The starting design is a 69-residue minibinder that lays two helices and their connecting loop against a RanBP2-type domain-containing protein.

Target sequence: MKVFIGNSPTEAHIVQQQLKNEGILCEVRGEGVYTLRGEVPFDENTLPYVWLIDNKQHVKAKAIIAEWQEQLKADLEKRDWVCPRCNEVNEAQFGACWSCQALAPTEVSPT

Starting binder: SNPYIEAYIIQLIKDLIEDTKYLIELLNMALNGDKESGYTPKEIRVMIEDVIEDMIRDIKSIKQLAKQA

The two are predicted to dock like this:
């Protein structure tokens, strides 16, 4: 069954890789038609998708995707960063801390 | 006719066949009890809903693209 519908081939491949890292048998389908969107009318029915090969992994695959989508949503909604040097909060668009000029971290970790 | 769209419709028909086989398996589990996985009746119902939703999407895509082929 389809477990994920991507807005692009890149997004579909990202999700496929997340699933493969957890041992899920899946593949990306519908990429060929996506590349033709300038030649044919297209809508959500021509988007690339991740197909689950082993349906015994259905629940696990859906759980992994749901967790990935929740993390992505959280990351997009809150992009403010805390300066590792002076602990000032900076808006996502700042490449350096407004207070101490330390460069923005390239990775955000709660640990 | 566009041969790439026709090939994609064939892929969607194959996908729908696989989803139909999976739905039959899930319906048998709901009616006769699960013998392999240990899924609860609620989990089986959620899985059935997921497959049906995917099948509906496949049917809509086939119908829409068949008008263009």
């Amino acid at each position: 069954m389809k477990v994920f519908i991507g807005n692009s081939p890149t997004e579909a491949h990202i999700v496929q890789q997340q699933l493969k890292n957890e041992g899920i048998l899946c593949e990306v389908r519908g990429e060929g038609v996506y590349t033709l969107r300038g030649e044919v009318p297209f809508d959500e029915n021509t988007l690339p998708y991740v197909w689950l090969i082993d349906n015994k992994q259905h629940v696990k695959a859906k759980a992994i995707i749901a967790e990935w989508q929740e993390q992505l949503k959280a990351d997009l909604e809150k992009r403010d960063w805390v300066c590792p040097r002076c602990n000032e909060v900076n808006e996502a668009q700042f490449g350096a801390c407004w207070s101490c000029q330390a460069l923005a971290p390239t990775e955000v970790s709660p640990t | 006719s566009n041969p790439y769209i026709e090939a994609y419709i064939i892929q969607l028909i194959k996908d729908l066949i696989e989803d139909t086989k999976y739905l039959i398996e899930l319906l048998n589990m709901a009616l006769n009890g699960d013998k392999e996985s240990g899924y609860t009746p609620k989990e089986i119902r959620v899985m059935i809903e997921d497959v049906i939703e995917d099948m509906i999407r496949d049917i809509k895509s086939i119908k829409q693209l068949a008008k263009q082929a």

Along the binder's first helix, D15 pairs with target R29, and Y22 nestles among target M1, N55 and H58. On the second, D54 and D58 form salt bridges with target K2. All structures here are computed, and every verdict on binding is a prediction from a modelled interface, not a measurement.

## Variant 1

Problem: What does N2->F/Y8->F/D19->H do in and just before the first helix?

Solution: The modelled interaction gets much weaker. Lacking a hydroxyl, F8 loses the hydrogen bond to the backbone of target N45. H19 bonds to the backbone of target K2, apparently at the expense of binder D54.

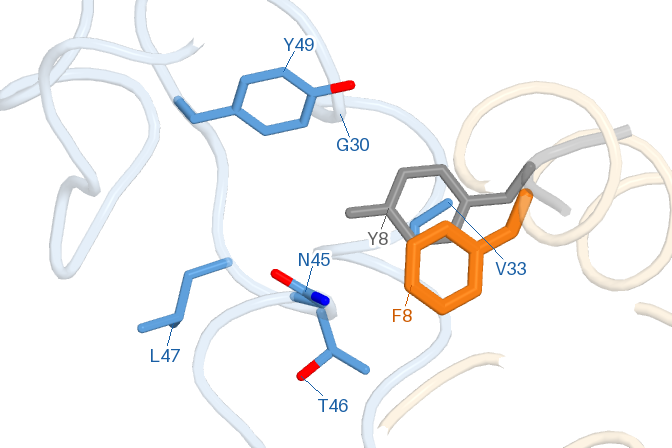
Y8->F near target V33, N45 and Y49, with the old side chain gray, the new one orange and target residues blue. The close-ups each come from a single predicted structure, whose polar contacts are dashed; only those that persist from model to model count as bonds in the text.

## Variant 2

Problem: How does Y8->Q/Y22->F/L65->K, spanning both helices, fare?

Solution: It is predicted to weaken binding greatly. K65 gains a salt bridge to target D43, but F22 loses target H58 and the hydrogen bond to target N55, while Q8 keeps only target V33.

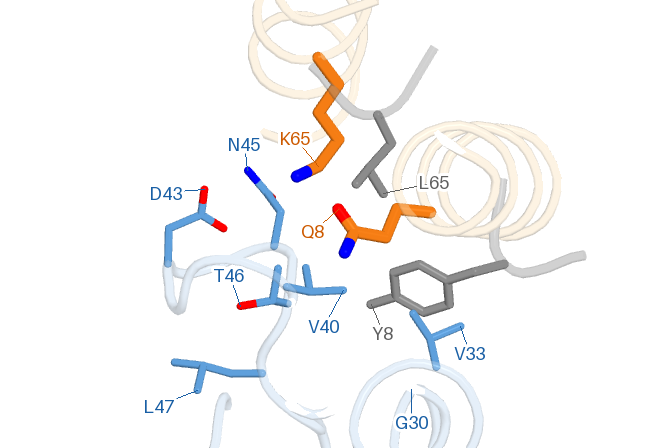
Y8->Q and L65->K with target V33, D43 and N45.

## Variant 3

Problem: What if three aspartates turn neutral through D15->L/D50->Q/D54->T?

Solution: This is expected to hurt badly. The aspartates engaged target R29, H58 and K2, respectively. Lost charge pairing is a plausible cause, but the variant cannot be placed reliably, so its contacts are unknown.

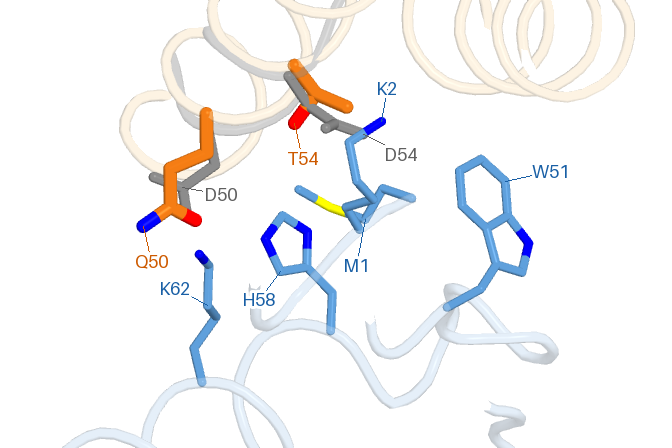
D50->Q and D54->T, laid onto the earlier pose beside target M1, K2 and H58.

## Variant 4

Problem: What follows from D58->H/Q64->Y on the second helix?

Solution: The modelled interaction gets weaker. Y64 adds a hydrogen bond to target D43, but H58 merely rests against target K2, which also loses its salt bridge with binder D54.

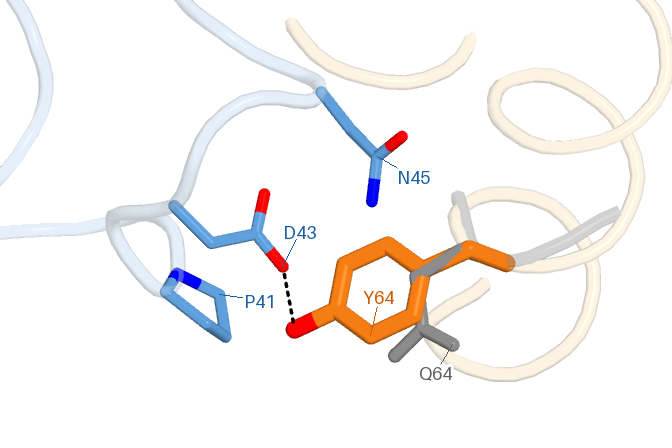
Q64->Y beside target P41, D43 and N45.

## Variant 5

Problem: How does Y22->Q/Q64->Y/Q68->M compare with the start?

Solution: Predicted binding is far weaker. Q22 still bonds to target N55 but gives up the ring's contacts with target M1 and H58. Late in the second helix, Y64 meets target N45, and M68 trades target P41 for F42.

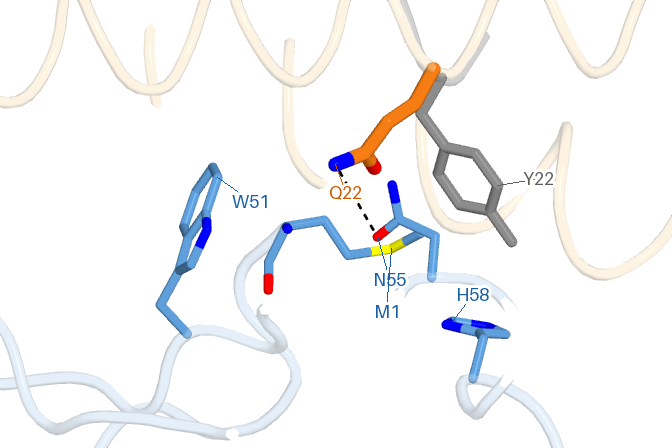
Y22->Q among target M1, N55 and H58.

## Variant 6

Problem: What does Y8->Q/L12->T do on the first helix?

Solution: It is expected to help, and becomes the best design so far. Q8 hydrogen-bonds to target Y49 instead of N45, while position 12 only grazes Y49 before and after. Since Y8->Q also appeared in variant 2, the accompanying swaps seem to matter.

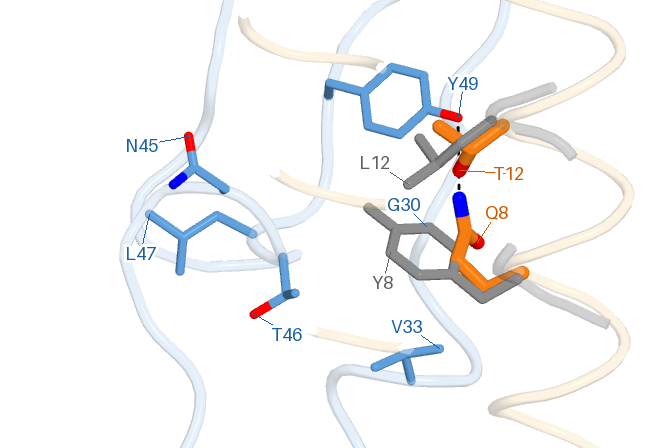
Y8->Q and L12->T near target V33, N45 and Y49.

## Variant 7

Problem: With Q8 and T12 carried forward, what comes of Q11->V/D50->L/R57->S?

Solution: The modelled interaction gets much weaker. V11 stays against target R29, but L50 cannot hydrogen-bond to target H58, and binder Y22 lets go of that histidine too. The short S57 loses target I5 and scarcely reaches target K2.

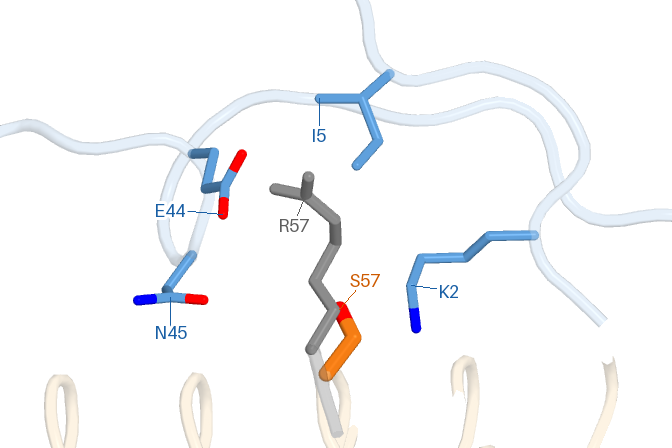
R57->S with target K2, I5, E44 and N45.

## Variant 8

Problem: Where does Y4->F/D19->N/D58->H lead?

Solution: To much weaker predicted binding. F4 adds contact with target L36, and N19 keeps target M1. As in variant 4, however, target K2 loses its salt bridges to binder positions 54 and 58, a likely cost.

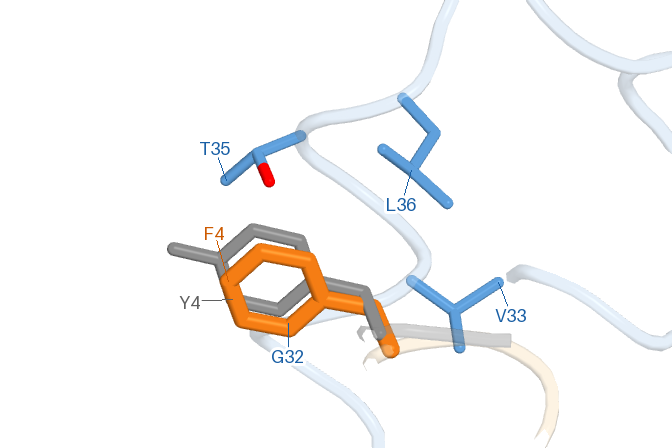
Y4->F beside target G32 and L36.

## Variant 9

Problem: How does the second helix take V51->Q/D54->L/K60->R?

Solution: The swaps are expected to hurt severely. The old residues touched target M1, K2 and N45, and no dependable pose shows the new ones. Leucine cannot reproduce D54's polar bonds to target K2, which may contribute.

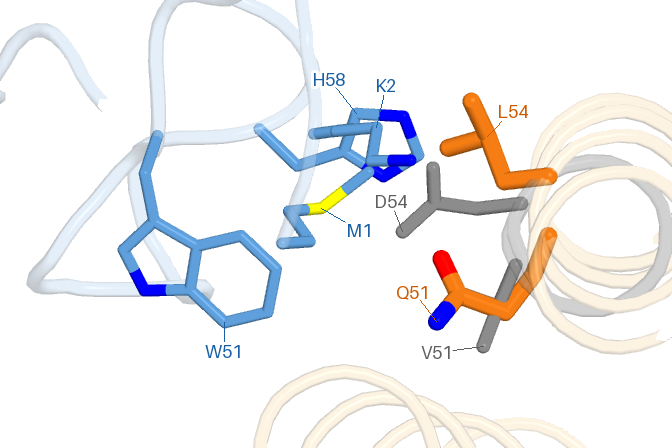
D54->L and V51->Q with target M1, K2, W51 and H58.

## Variant 10

Problem: What is the effect of Y4->N/D15->E/Q68->F across both helices?

Solution: It is predicted to strengthen binding, and all three swaps enter the best design so far. N4 gains a hydrogen bond to the backbone of target G32. The longer E15 keeps aspartate's contacts and also leans on target Y49. F68 covers target P41 as well as V40, a nonpolar patch suited to its ring. No single swap can be credited.

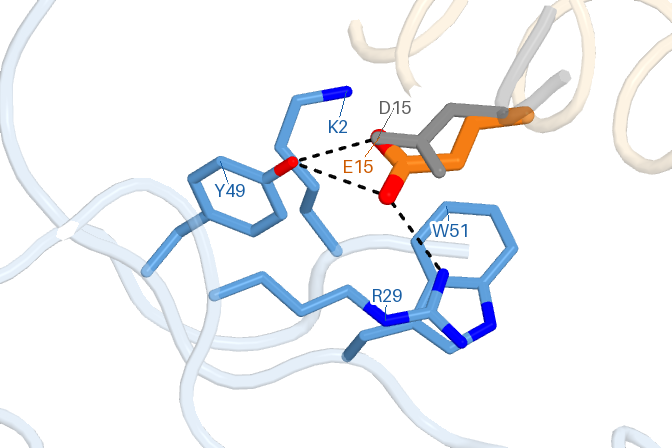
D15->E among target K2, R29, Y49 and W51.

## Variant 11

Problem: How does this updated design respond to E15->M/D19->V/R57->M?

Solution: Its modelled interaction gets far weaker. V19 adds contact with target W51, but M15 forfeits the salt bridge to target R29 and the hydrogen bond to target Y49. M57 retains only target I5. Nonpolar contact seems a poor substitute here.

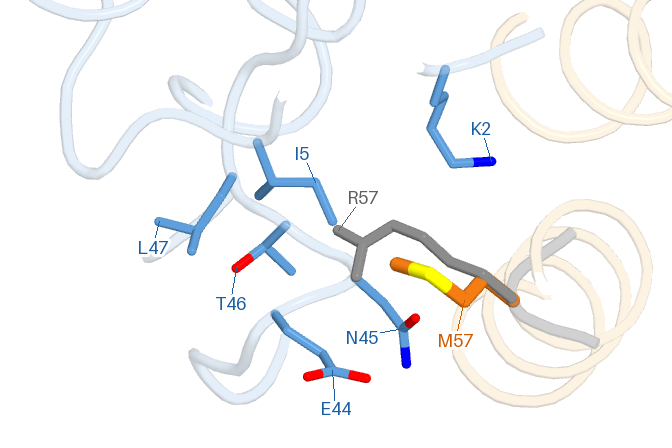
R57->M near target K2, I5, E44 and N45.

## Variant 12

Problem: What happens with Q11->E/K60->R/Q64->D?

Solution: It is expected to hurt. New salt bridges appear, including one from E11 to target R29. However, R60 nearly loses target N45, and D64, though bonded to N45, sits near negatively charged target D43, where repulsion may offset the gains.

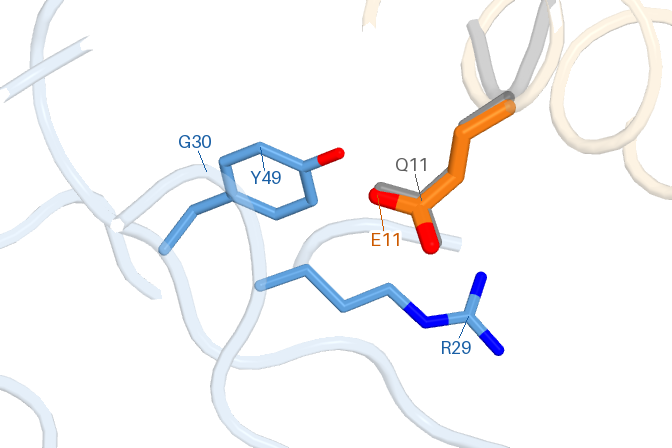
Q11->E beside target R29, G30 and Y49.

## Variant 13

Problem: What about the more hydrophobic E15->A/Y22->F/K60->L?

Solution: Predicted binding weakens sharply. L60 preserves contact with target N45, but A15 loses target R29 and Y49, and F22 cannot hydrogen-bond to target N55 or H58.

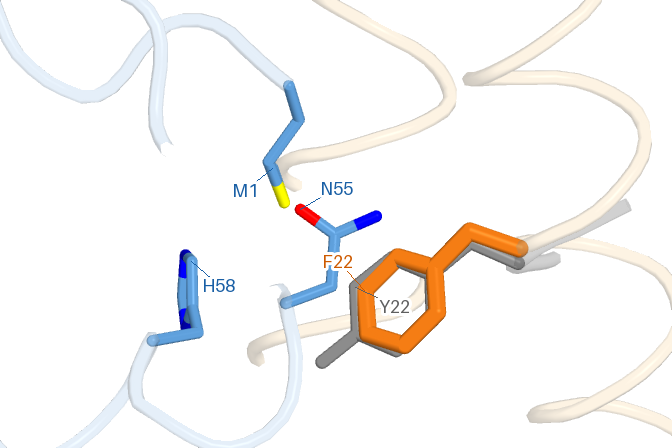
Y22->F with target M1, N55 and H58.

## Variant 14

Problem: What does E15->K/M47->L, one swap per helix, do?

Solution: It is predicted to weaken binding greatly. Lysine would bring positive charge toward target R29, and the replaced M47 lay against target H58 and V59. Without a trustworthy pose, repulsion remains an inference.

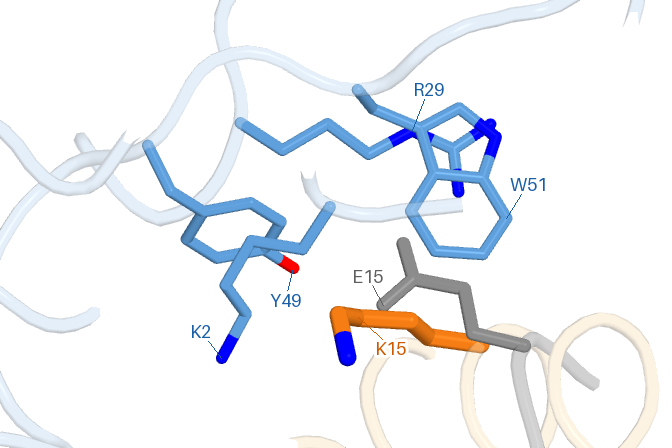
E15->K with target K2, R29, Y49 and W51.

## Variant 15

Problem: How does Q11->E/E15->D/Y22->F play out along the first helix?

Solution: The modelled interaction gets much weaker. D15 keeps glutamate's contacts, and E11 adds a bond to the backbone of target G30. F22 again loses tyrosine's hydrogen bonds, making it a suspect, although binder N4 and Q8 lose theirs too.

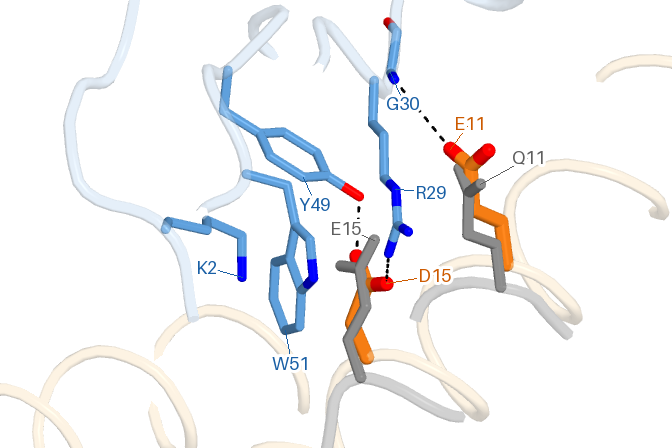
E15->D and Q11->E near target R29, G30 and Y49.

## Variant 16

Problem: What does N2->Q/I5->L/F68->W do at the binder's ends?

Solution: It is predicted to weaken binding. Q2 loosens from target L36, while L5 adds target V33 and W68 adds target T46. Binder R57 and K60 slip off target N45. These mixed changes offer no clear explanation.

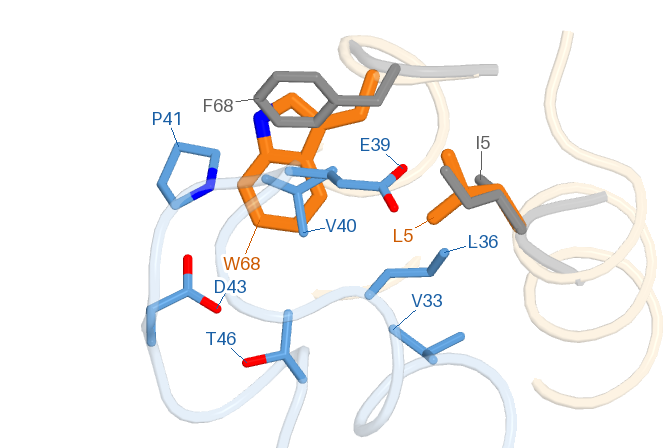
F68->W and I5->L with target V33, L36, V40, P41 and T46.

## Variant 17

Problem: What results from E15->R/L65->W?

Solution: Modelled binding is far weaker. R15 still bonds to target Y49, but loses the salt bridge to target R29 and approaches positively charged target K2. The binder shifts, with bulky W65 leaving target V33 and T46 for P41, D43 and N45.

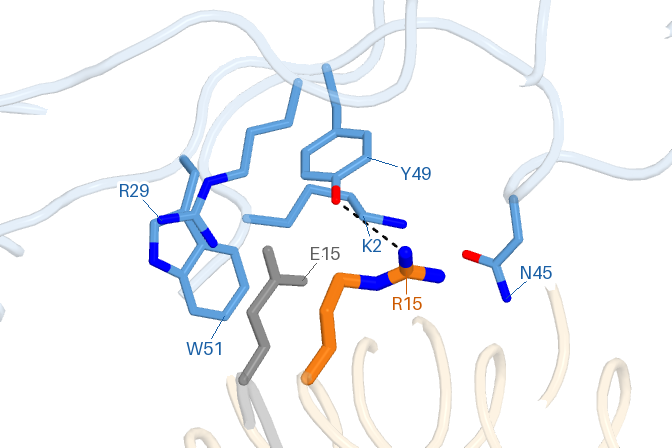
E15->R among target K2, R29, Y49 and W51.

## What the target wants

The best design overall is variant 10, which carries Y4->N/Y8->Q/L12->T/D15->E/Q68->F and is predicted to bind much more strongly than the start.

Final binder: SNPNIEAQIIQTIKELIEDTKYLIELLNMALNGDKESGYTPKEIRVMIEDVIEDMIRDIKSIKQLAKFA

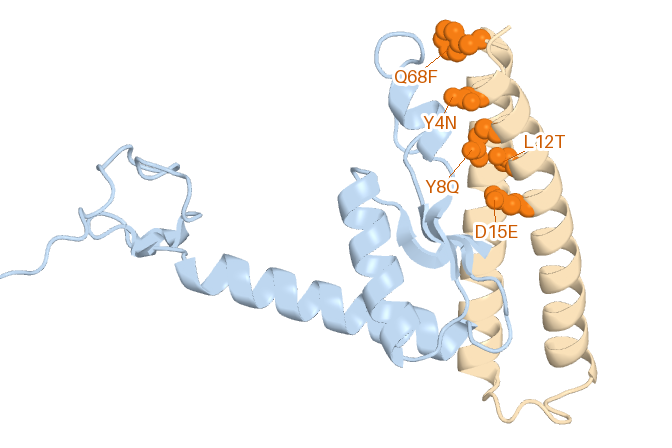
The final complex, with the target pale blue, the binder pale orange and side chains that differ from the start as orange spheres.

Because swaps always came in groups, preferences at single positions are inferred. The predictions favor an acidic core on the binder: glutamate or aspartate at 15 for target R29 and Y49, D54 and D58 for target K2, and D50 for target H58. They also favor Y22, whose ring and hydroxyl together engage target M1, N55 and H58, and the long R57, which reaches the backbone of target E44.

Around that core, the favored design offers amides at 4 and 8 to target G32 and Y49, and phenylalanine at 68 to target V40 and P41. The predictions argue against neutralizing the core acids, putting positive charge at 15, removing the hydroxyl at 22, or placing an acid beside target D43.